The target is a trans-aconitate 2-methyltransferase from Actinomycetes, or possibly one domain of it. Its site is a β-sheet surface with an exposed edge strand, bordered by helices and loops.

Target sequence: MPGHLDLLPALVARVRPGGVLALTVPGNFGEPSHTLRREIAGQPRYAAHLEGIASPSSHDPGDYLRVLTGAGCVVDAWETTYLHVLDPDGEDTDPVFTWVSATGARPTLQALPEGLREDFAAEFRATLREAYPRTGAGVVLPFRRVFAVARRAQDEGERIP

Starting binder sequence: MKEDEDVDVLVVIDTGFGLKEKRASKEKLSELVGSNDSTEEWRKKFEKFLLKFLEEFDKLLNL

A model of the two together, with the target as the first chain:
């Protein structure tokens, strides 16, 4: 659920003083796997069925640092981009589609009537193959995640190693 | 019986489908905080810890 910075102070409050809030969120919404889905979904025939489907986004480590520090925490925030190597054995024509159809593209696919779903999937597969070509290792799918660890301030002067 | 919050460690994971939460013990906190001086080592330990919970949630995706 992107855009949940406003929820962070309430999450901190659920942690005892001196305790830790640890979080991770996806940060790959600028990848072709997401942008191509949104472009295709914007076509009039698809868009009519996709009203109300969220358009997720992510925040940067600095945003989490700012909000959690403001909530009374000592914070470390960072990001890591993982390179998923899909289908190294070459058994799936569309390994990125397989990945996203089970994850980020699932709500869109499920909202479409069967015939439009098949059309959408065919367009999406074709554009994903172009954007994520097979290499010698397989099909590489970059996946950025954002991380934050926040220690809530203590009530007393307890020593912390 | 309701569990009140005041937990030692709250782990919050955005799976891409929603936020999932888990509690962890004070002992897990000690393992993560360690005596390491290196920021890079600290972050790697937390990444592994957090991603372990993500893998548990991703079992619904048959990955």
């Amino acid at each position: 659920m992107p855009g949940h910075l406003d929820l962070l102070p309430a999450l901190v409050a659920r942690v005892r003083p001196g305790g830790v809030l640890a979080l991770t969120v996806p940060g790959n919404f600028g990848e072709p796997s997401h942008t191509l889905r949104r472009e295709i979904a914007g076509q009039p025939r698809y868009a009519a069925h996709l009203e109300g489907i969220a358009s997720p986004s992510s925040h940067d480590p600095g945003d989490y640092l700012r909000v959690l520090t403001g909530a009374g925490c000592v914070v470390d925030a960072w990001e890591t981009t993982y390179l998923h190597v899909l289908d190294p054995d070459g058994e799936d024509t569309d390994p990125v589609f397989t990945w996203v159809s089970a994850t980020g593209a699932r709500p869109t696919l499920q909202a479409l009537p069967e015939g439009l779903r098949e059309d959408f999937a065919a367009e999406f597969r074709a554009t994903l193959r172009e954007a994520y070509p097979r290499t010698g290792a397989g099909v590489v799918l970059p996946f950025r995640r954002v991380f934050a660890v926040a220690r809530r301030a203590q009530d007393e002067g307890e020593r912390i190693p | 019986m309701k569990e009140d919050e005041d937990v030692d460690v709250l782990v919050v994971i955005d799976t891409g489908f929603g936020l999932k939460e888990k509690r962890a013990s004070k002992e897990k906190l000690s393992e993560l905080v360690g005596s390491n001086d290196s920021t890079e080592e600290w972050r790697k330990k937390f990444e592994k810890f957090l991603l372990k919970f993500l893998e548990e949630f991703d079992k619904l995706l048959n990955l």

The 63-residue binder pairs its first strand with target V20, A22 and T24, and lays its second helix across the sheet near target W78 and F147. Every structure here is computed, and every binding outcome is judged from those models rather than measured. Each round alters the baseline, the best design so far.

Does V12L+T39A weaken the interaction? No, it is predicted to be essentially unaffected, and the baseline stays. On the binder's first strand, leucine keeps valine's backbone hydrogen bonds and contact with target L11, and also reaches L21 and L23. Binder T39 only grazes target D76, so alanine gives up little.

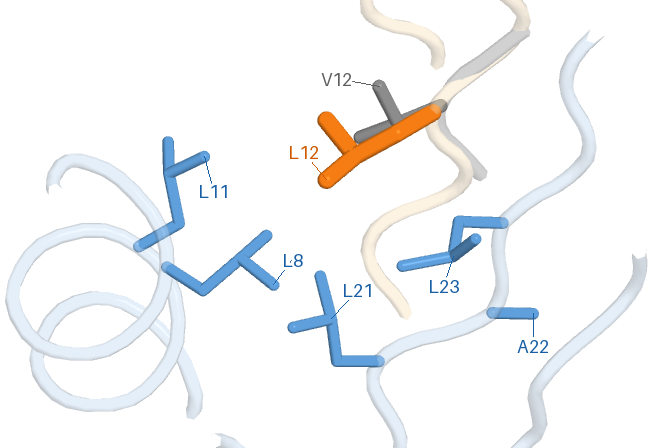
V12L near target L11, L21 and L23, with the old side chain gray, the new one orange and target residues blue. Here and below, any dashes link polar atoms that lie close in one sampled model; some don't hold up in repeat predictions, and the text doesn't count them.

Would I13V+E21S+R43E+F46H bind more tightly or more loosely than the baseline? Far more loosely, by prediction, with no reliable placement of the binder. In the baseline, binder E21 and R43 form salt bridges with target R14 and D76, while F46 rests on W78 and V149. Removing one bridge, reversing a charge and making a hydrophobic contact polar could each contribute.

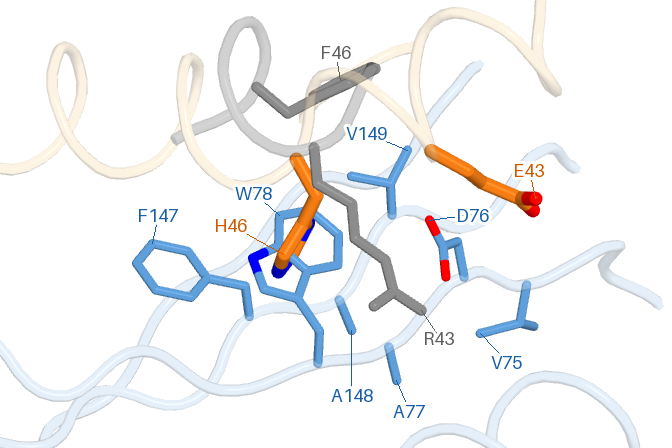
F46H and R43E laid onto the earlier pose, near target D76, W78 and V149.

What happens to binding if we go with E21Y+F46L? Nothing really; the prediction is roughly unchanged, so neither is kept. Tyrosine on the binder's second strand trades the salt bridge with target R14 for packing on L11. Leucine loses target A22 but retains W78 and V149, suggesting that position 46 needs no aromatic ring.

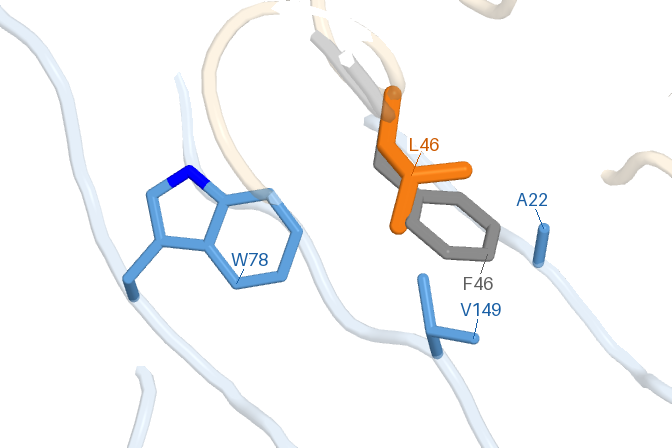
F46L near target A22, W78 and V149.

If F17V+L19P+L54H were the only difference from the baseline, would binding remain the same? No, it is predicted to fall sharply, and no dependable pose emerges. Baseline F17 lies against target T103 and R106, and L54 against R145. Proline removes a backbone hydrogen-bond donor from the binder's second strand and may disturb its fold, though the cause cannot be isolated.

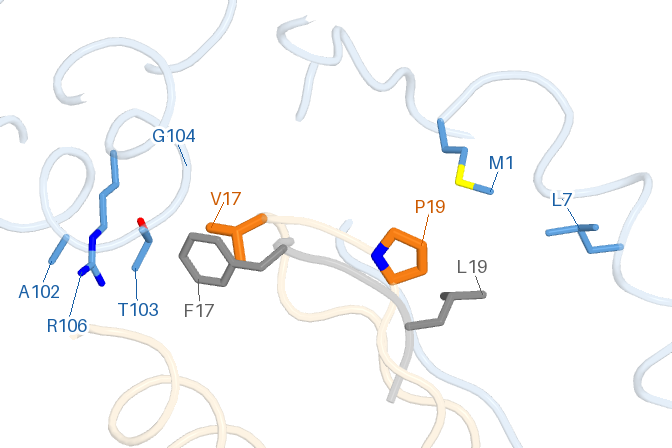
F17V and L19P near target L7, T103 and R106.

Does V7P+L50M weaken the interaction? No, the modelled interaction tightens, making this the new baseline. Proline gives up packing on target V15 but keeps the backbone hydrogen bond to R16, perhaps stiffening the binder's loop. Flexible methionine on the second helix holds target A22 and T24 and exchanges F147 for L23, while binder F46 picks up F147.

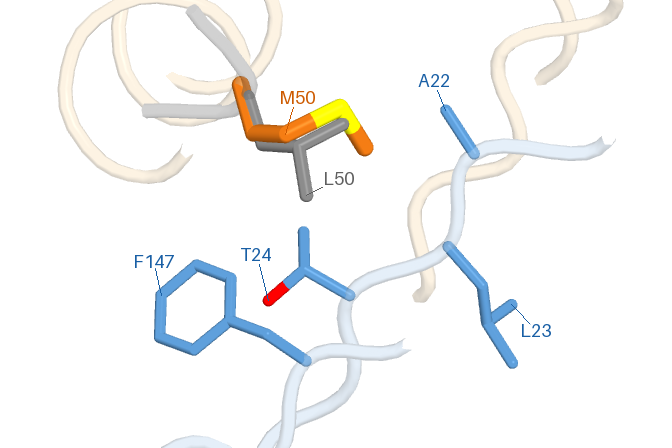
L50M near target A22, L23, T24 and F147.

Would V11I+K26F+F46M bind more tightly or more loosely? More tightly, the model predicts, and all three carry forward. On the binder's first helix, K26 sits near the similarly positive target R16; phenylalanine removes that likely repulsion and packs along R16 and G18 to V20. M46 covers less than F46 but retains target W78 and V149. Position 11 still only brushes target A22.

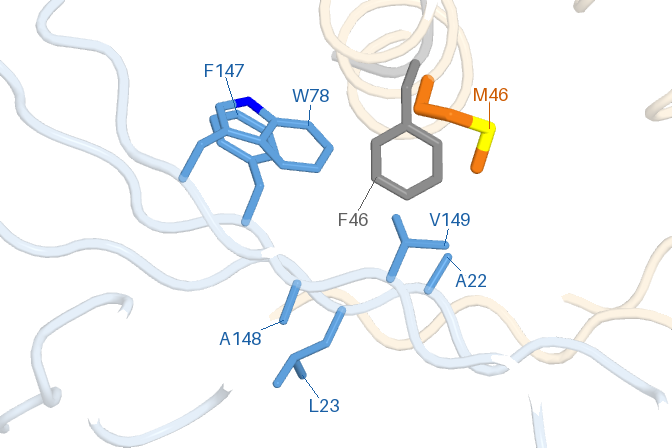
F46M near target W78, F147 and V149.

What happens with F17E+R23E+L61W? Predicted binding is roughly unchanged, and the baseline stands. Glutamate at binder position 17 gives up packing on target A102, T103 and R106, while W61 in the binder's tail finds target Y82. Position 23 makes no lasting contact either way. Loss and gain may cancel, or both may be minor.

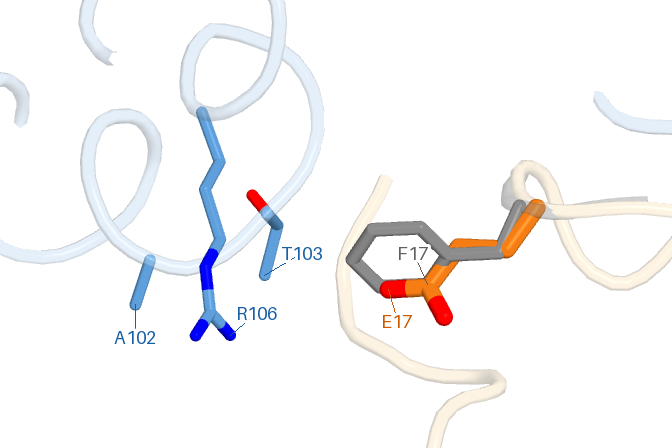
F17E near target A102, T103 and R106.

If D6P+I13V+D14A+L51M were the only difference, would binding remain the same? Yes, it is expected to stay about level, so none is adopted. V13 still packs on target T24. A14 loses target P26 but keeps its hydrogen bonds to T24 and R145, which use the binder's backbone and need no acidic side chain. P6 retains only target R16, and M51 adds R145.

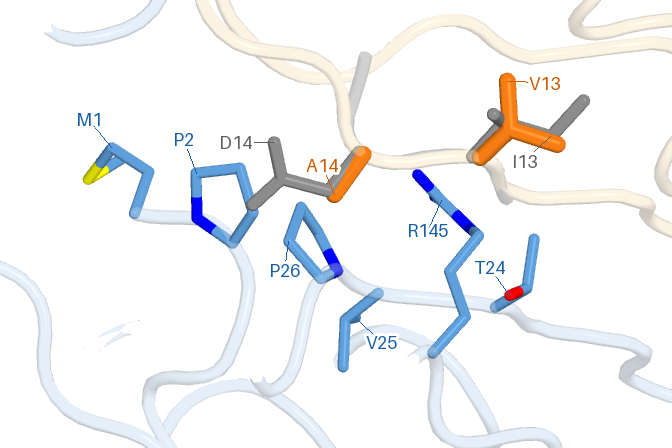
D14A and I13V near target T24, P26 and R145.

Does T15S+L19V+K59R weaken the interaction? No, it tightens in the prediction, and the baseline takes all three. Direct contacts explain little: S15 grazes target P26, R59 grazes L86, and position 19 loses its faint touch on M1. Elsewhere, binder E56 meets target W99 and F57 meets Y82 and H84, so a repositioned tail may be responsible.

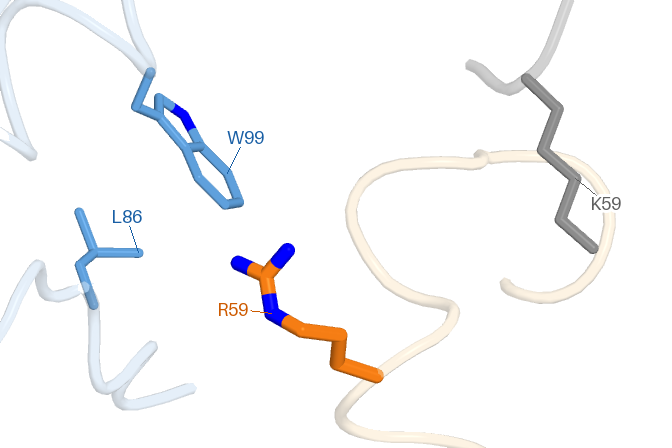
K59R near target L86 and W99, with the old binder laid onto the new pose.

Would D8W+L10W+W42T+E47Y bind more tightly or more loosely? Much more loosely, by prediction, and without a trustworthy pose. Baseline D8 and L10 help pair the binder with the target's edge strand, where two tryptophans may not fit. Threonine also removes the ring covering target D76, W78 and V149, and tyrosine replaces the glutamate that hydrogen-bonds to W78, T80 and Y82.

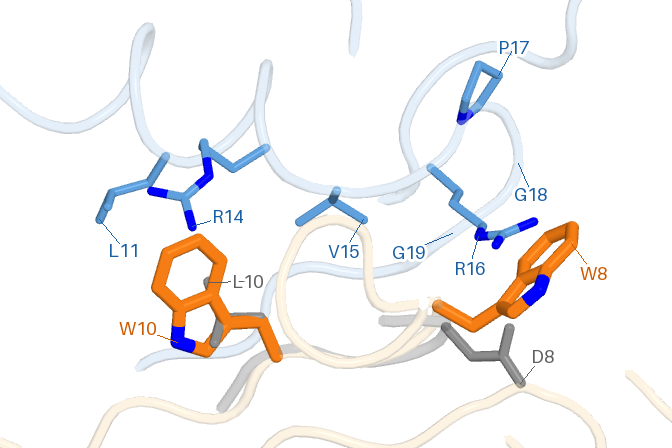
L10W and D8W near target R14, V15 and R16.

What happens with E21Q+E47I+L54K+L60E? Predicted binding gets much weaker. Isoleucine at binder position 47 packs on target D76 and W78 but cannot make glutamate's hydrogen bonds. Q21 reduces the salt bridge with target R14 to a hydrogen bond, and E60 leaves Y82 and H84. K54 gains target Y82 and F147, though it puts a charge against aromatic surface.

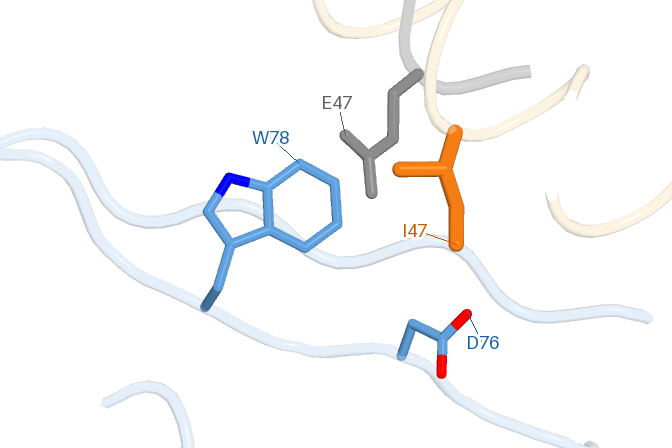
E47I near target D76 and W78, with the old binder laid onto the new pose.

If D6P+W42F+E55A+L61W were the only difference, would binding remain the same? No, it is predicted to increase, and this becomes the baseline. Where leucine had no steady partner, W61 spreads over target Y82, H84, F143 and R145, and binder D58 gains a hydrogen bond to W99. P6 keeps only target R16, F42 keeps only V149, and position 55 remains out of contact. D6P and L61W each appeared in a neutral round, so context seems to matter.

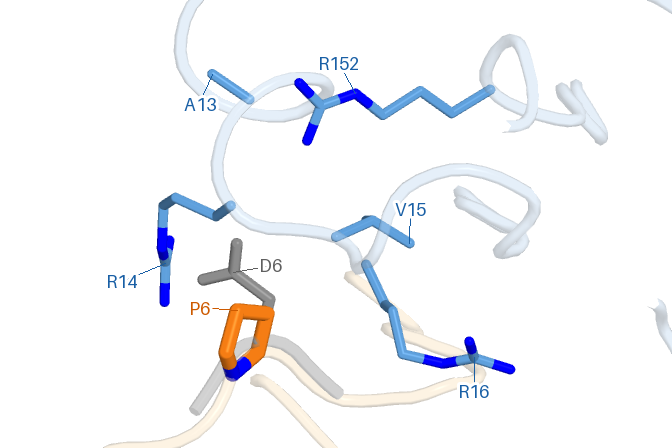
D6P near target R14, V15 and R16.

Does E47N+L54T weaken the interaction? Yes, the predicted weakening is large. The shorter asparagine hydrogen-bonds to target D76 instead of W78, T80 and Y82. T54 leaves target R145 for T24, F147 and Y82. Together these suggest that the binder's second helix settles less favorably on the sheet.

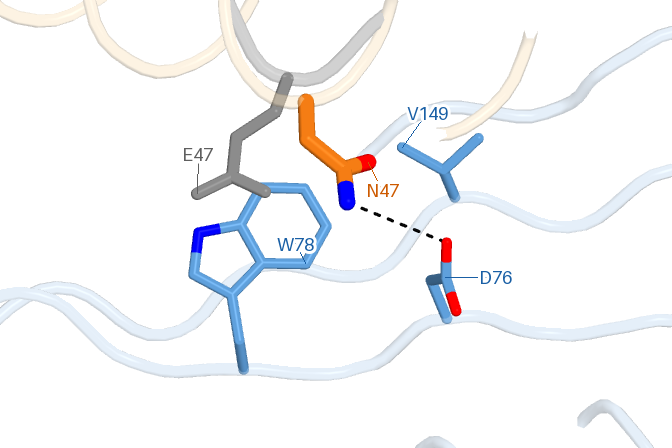
E47N near target D76 and W78, with the old binder laid onto the new pose.

Would F17S+M46Y+D58S+W61Y bind more tightly or more loosely? Far more loosely in the model. Y46 adds packing and hydrogen-bonds to the backbone of target L23 and A148, but may crowd the sheet. Meanwhile S17 loses target T103, S58 loses W99, and Y61 loses the whole patch that tryptophan covered, so the tail's release may outweigh any gain.

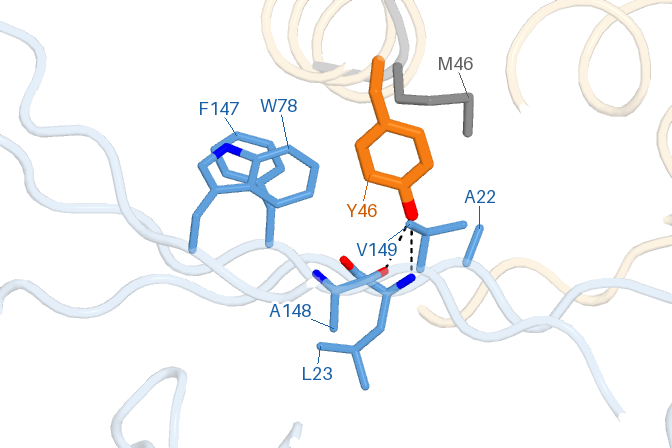
M46Y near target L23, W78 and A148.

What happens with I13R+G16D+D58S? Computed binding gets much weaker. R13 still packs on target T24 but brings charge into the paired strand. D16 reaches target T103, where glycine only skimmed P26, and may restrict the binder's turn. S58 again loses the hydrogen bond to target W99, and several binder contacts with P2 disappear.

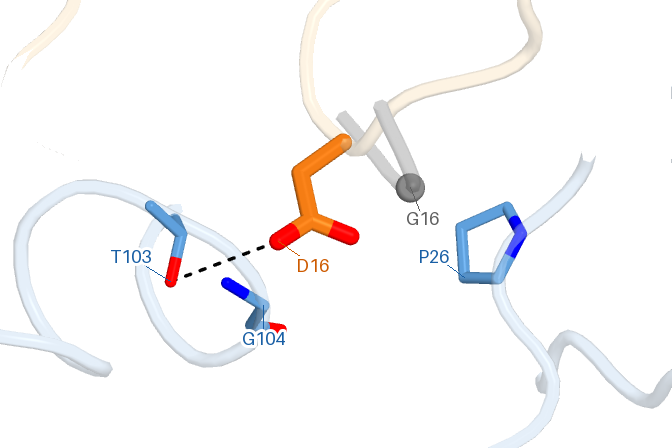
G16D near target P26, T103 and G104.

If D8Q+V12A were the only difference, would binding remain the same? No, a large decrease is predicted. Both positions keep their backbone hydrogen bonds, but Q8 only packs on target R16 where aspartate formed a salt bridge, and A12 loses target P2. Strand pairing seems to need side-chain support, though either change could dominate.

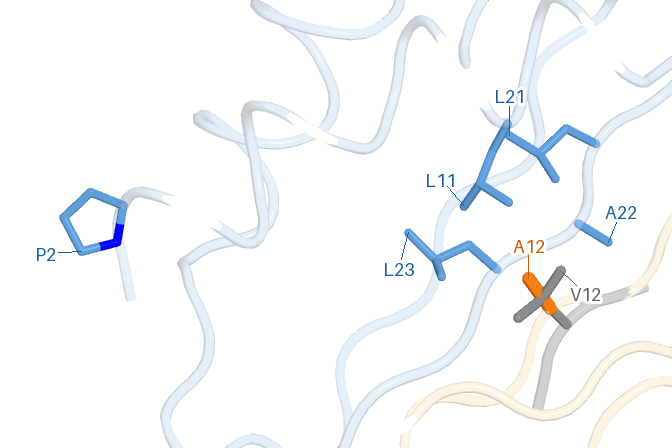
V12A near target P2, L11 and L21.

Does T39N+E47S weaken the interaction? No, it is predicted to be essentially unaffected, and the baseline holds. N39 loses only a glancing touch on target D76. Serine drops the hydrogen bonds to target T80 and Y82 but keeps the one to W78, along with F147 packing. Isoleucine and asparagine kept neither, so these may be the contacts that count at binder position 47.

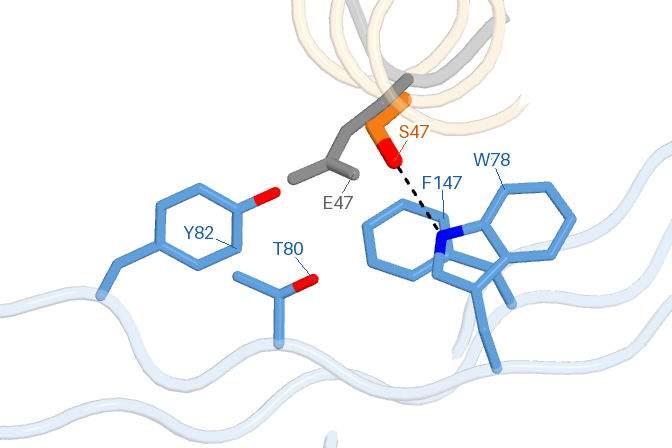
E47S near target W78, T80, Y82 and F147.

The best design comes from the D6P+W42F+E55A+L61W round and also carries V7P+L50M, V11I+K26F+F46M and T15S+L19V+K59R. It is predicted to bind far better than the start, with a confidently modelled interface.

Final binder sequence: MKEDEPPDVLIVIDSGFGVKEKRASFEKLSELVGSNDSTEEFRKKMEKFMLKFLAEFDRLWNL

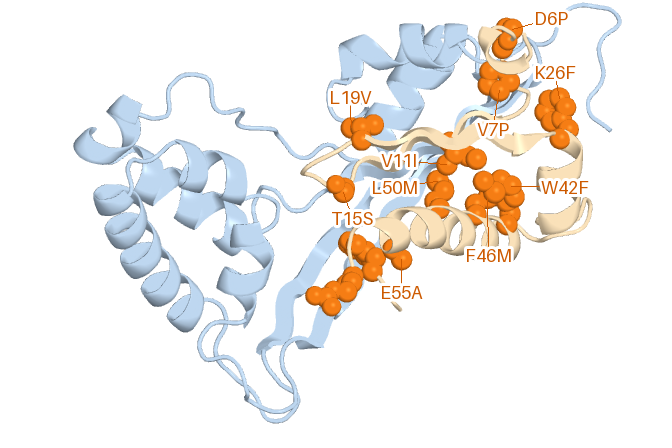
The final complex, with the target pale blue, the binder pale orange and side chains that differ from the start as orange spheres.

The predictions favor a binder strand paired with target V20, A22 and T24, with aspartate at binder position 8 facing target R16, leucine at 10, and valine or leucine at 12. Near target R16, they prefer phenylalanine to lysine at binder position 26.

On the binder's second helix, they favor R43 opposite target D76, nonpolar side chains such as methionine at 46 and 50, leucine at 54, and glutamate or serine at 47 to hydrogen-bond with target W78. In the tail, they favor D58 beside target W99, with L60 and W61 covering the patch around target H84 and F143.

Because changes come in groups, the cautions are inferences. The predictions argue against tryptophans at binder positions 8 and 10, charges at 13 and 16, proline within the second strand, polar side chains at 46 and 54, and changes that detach the tail.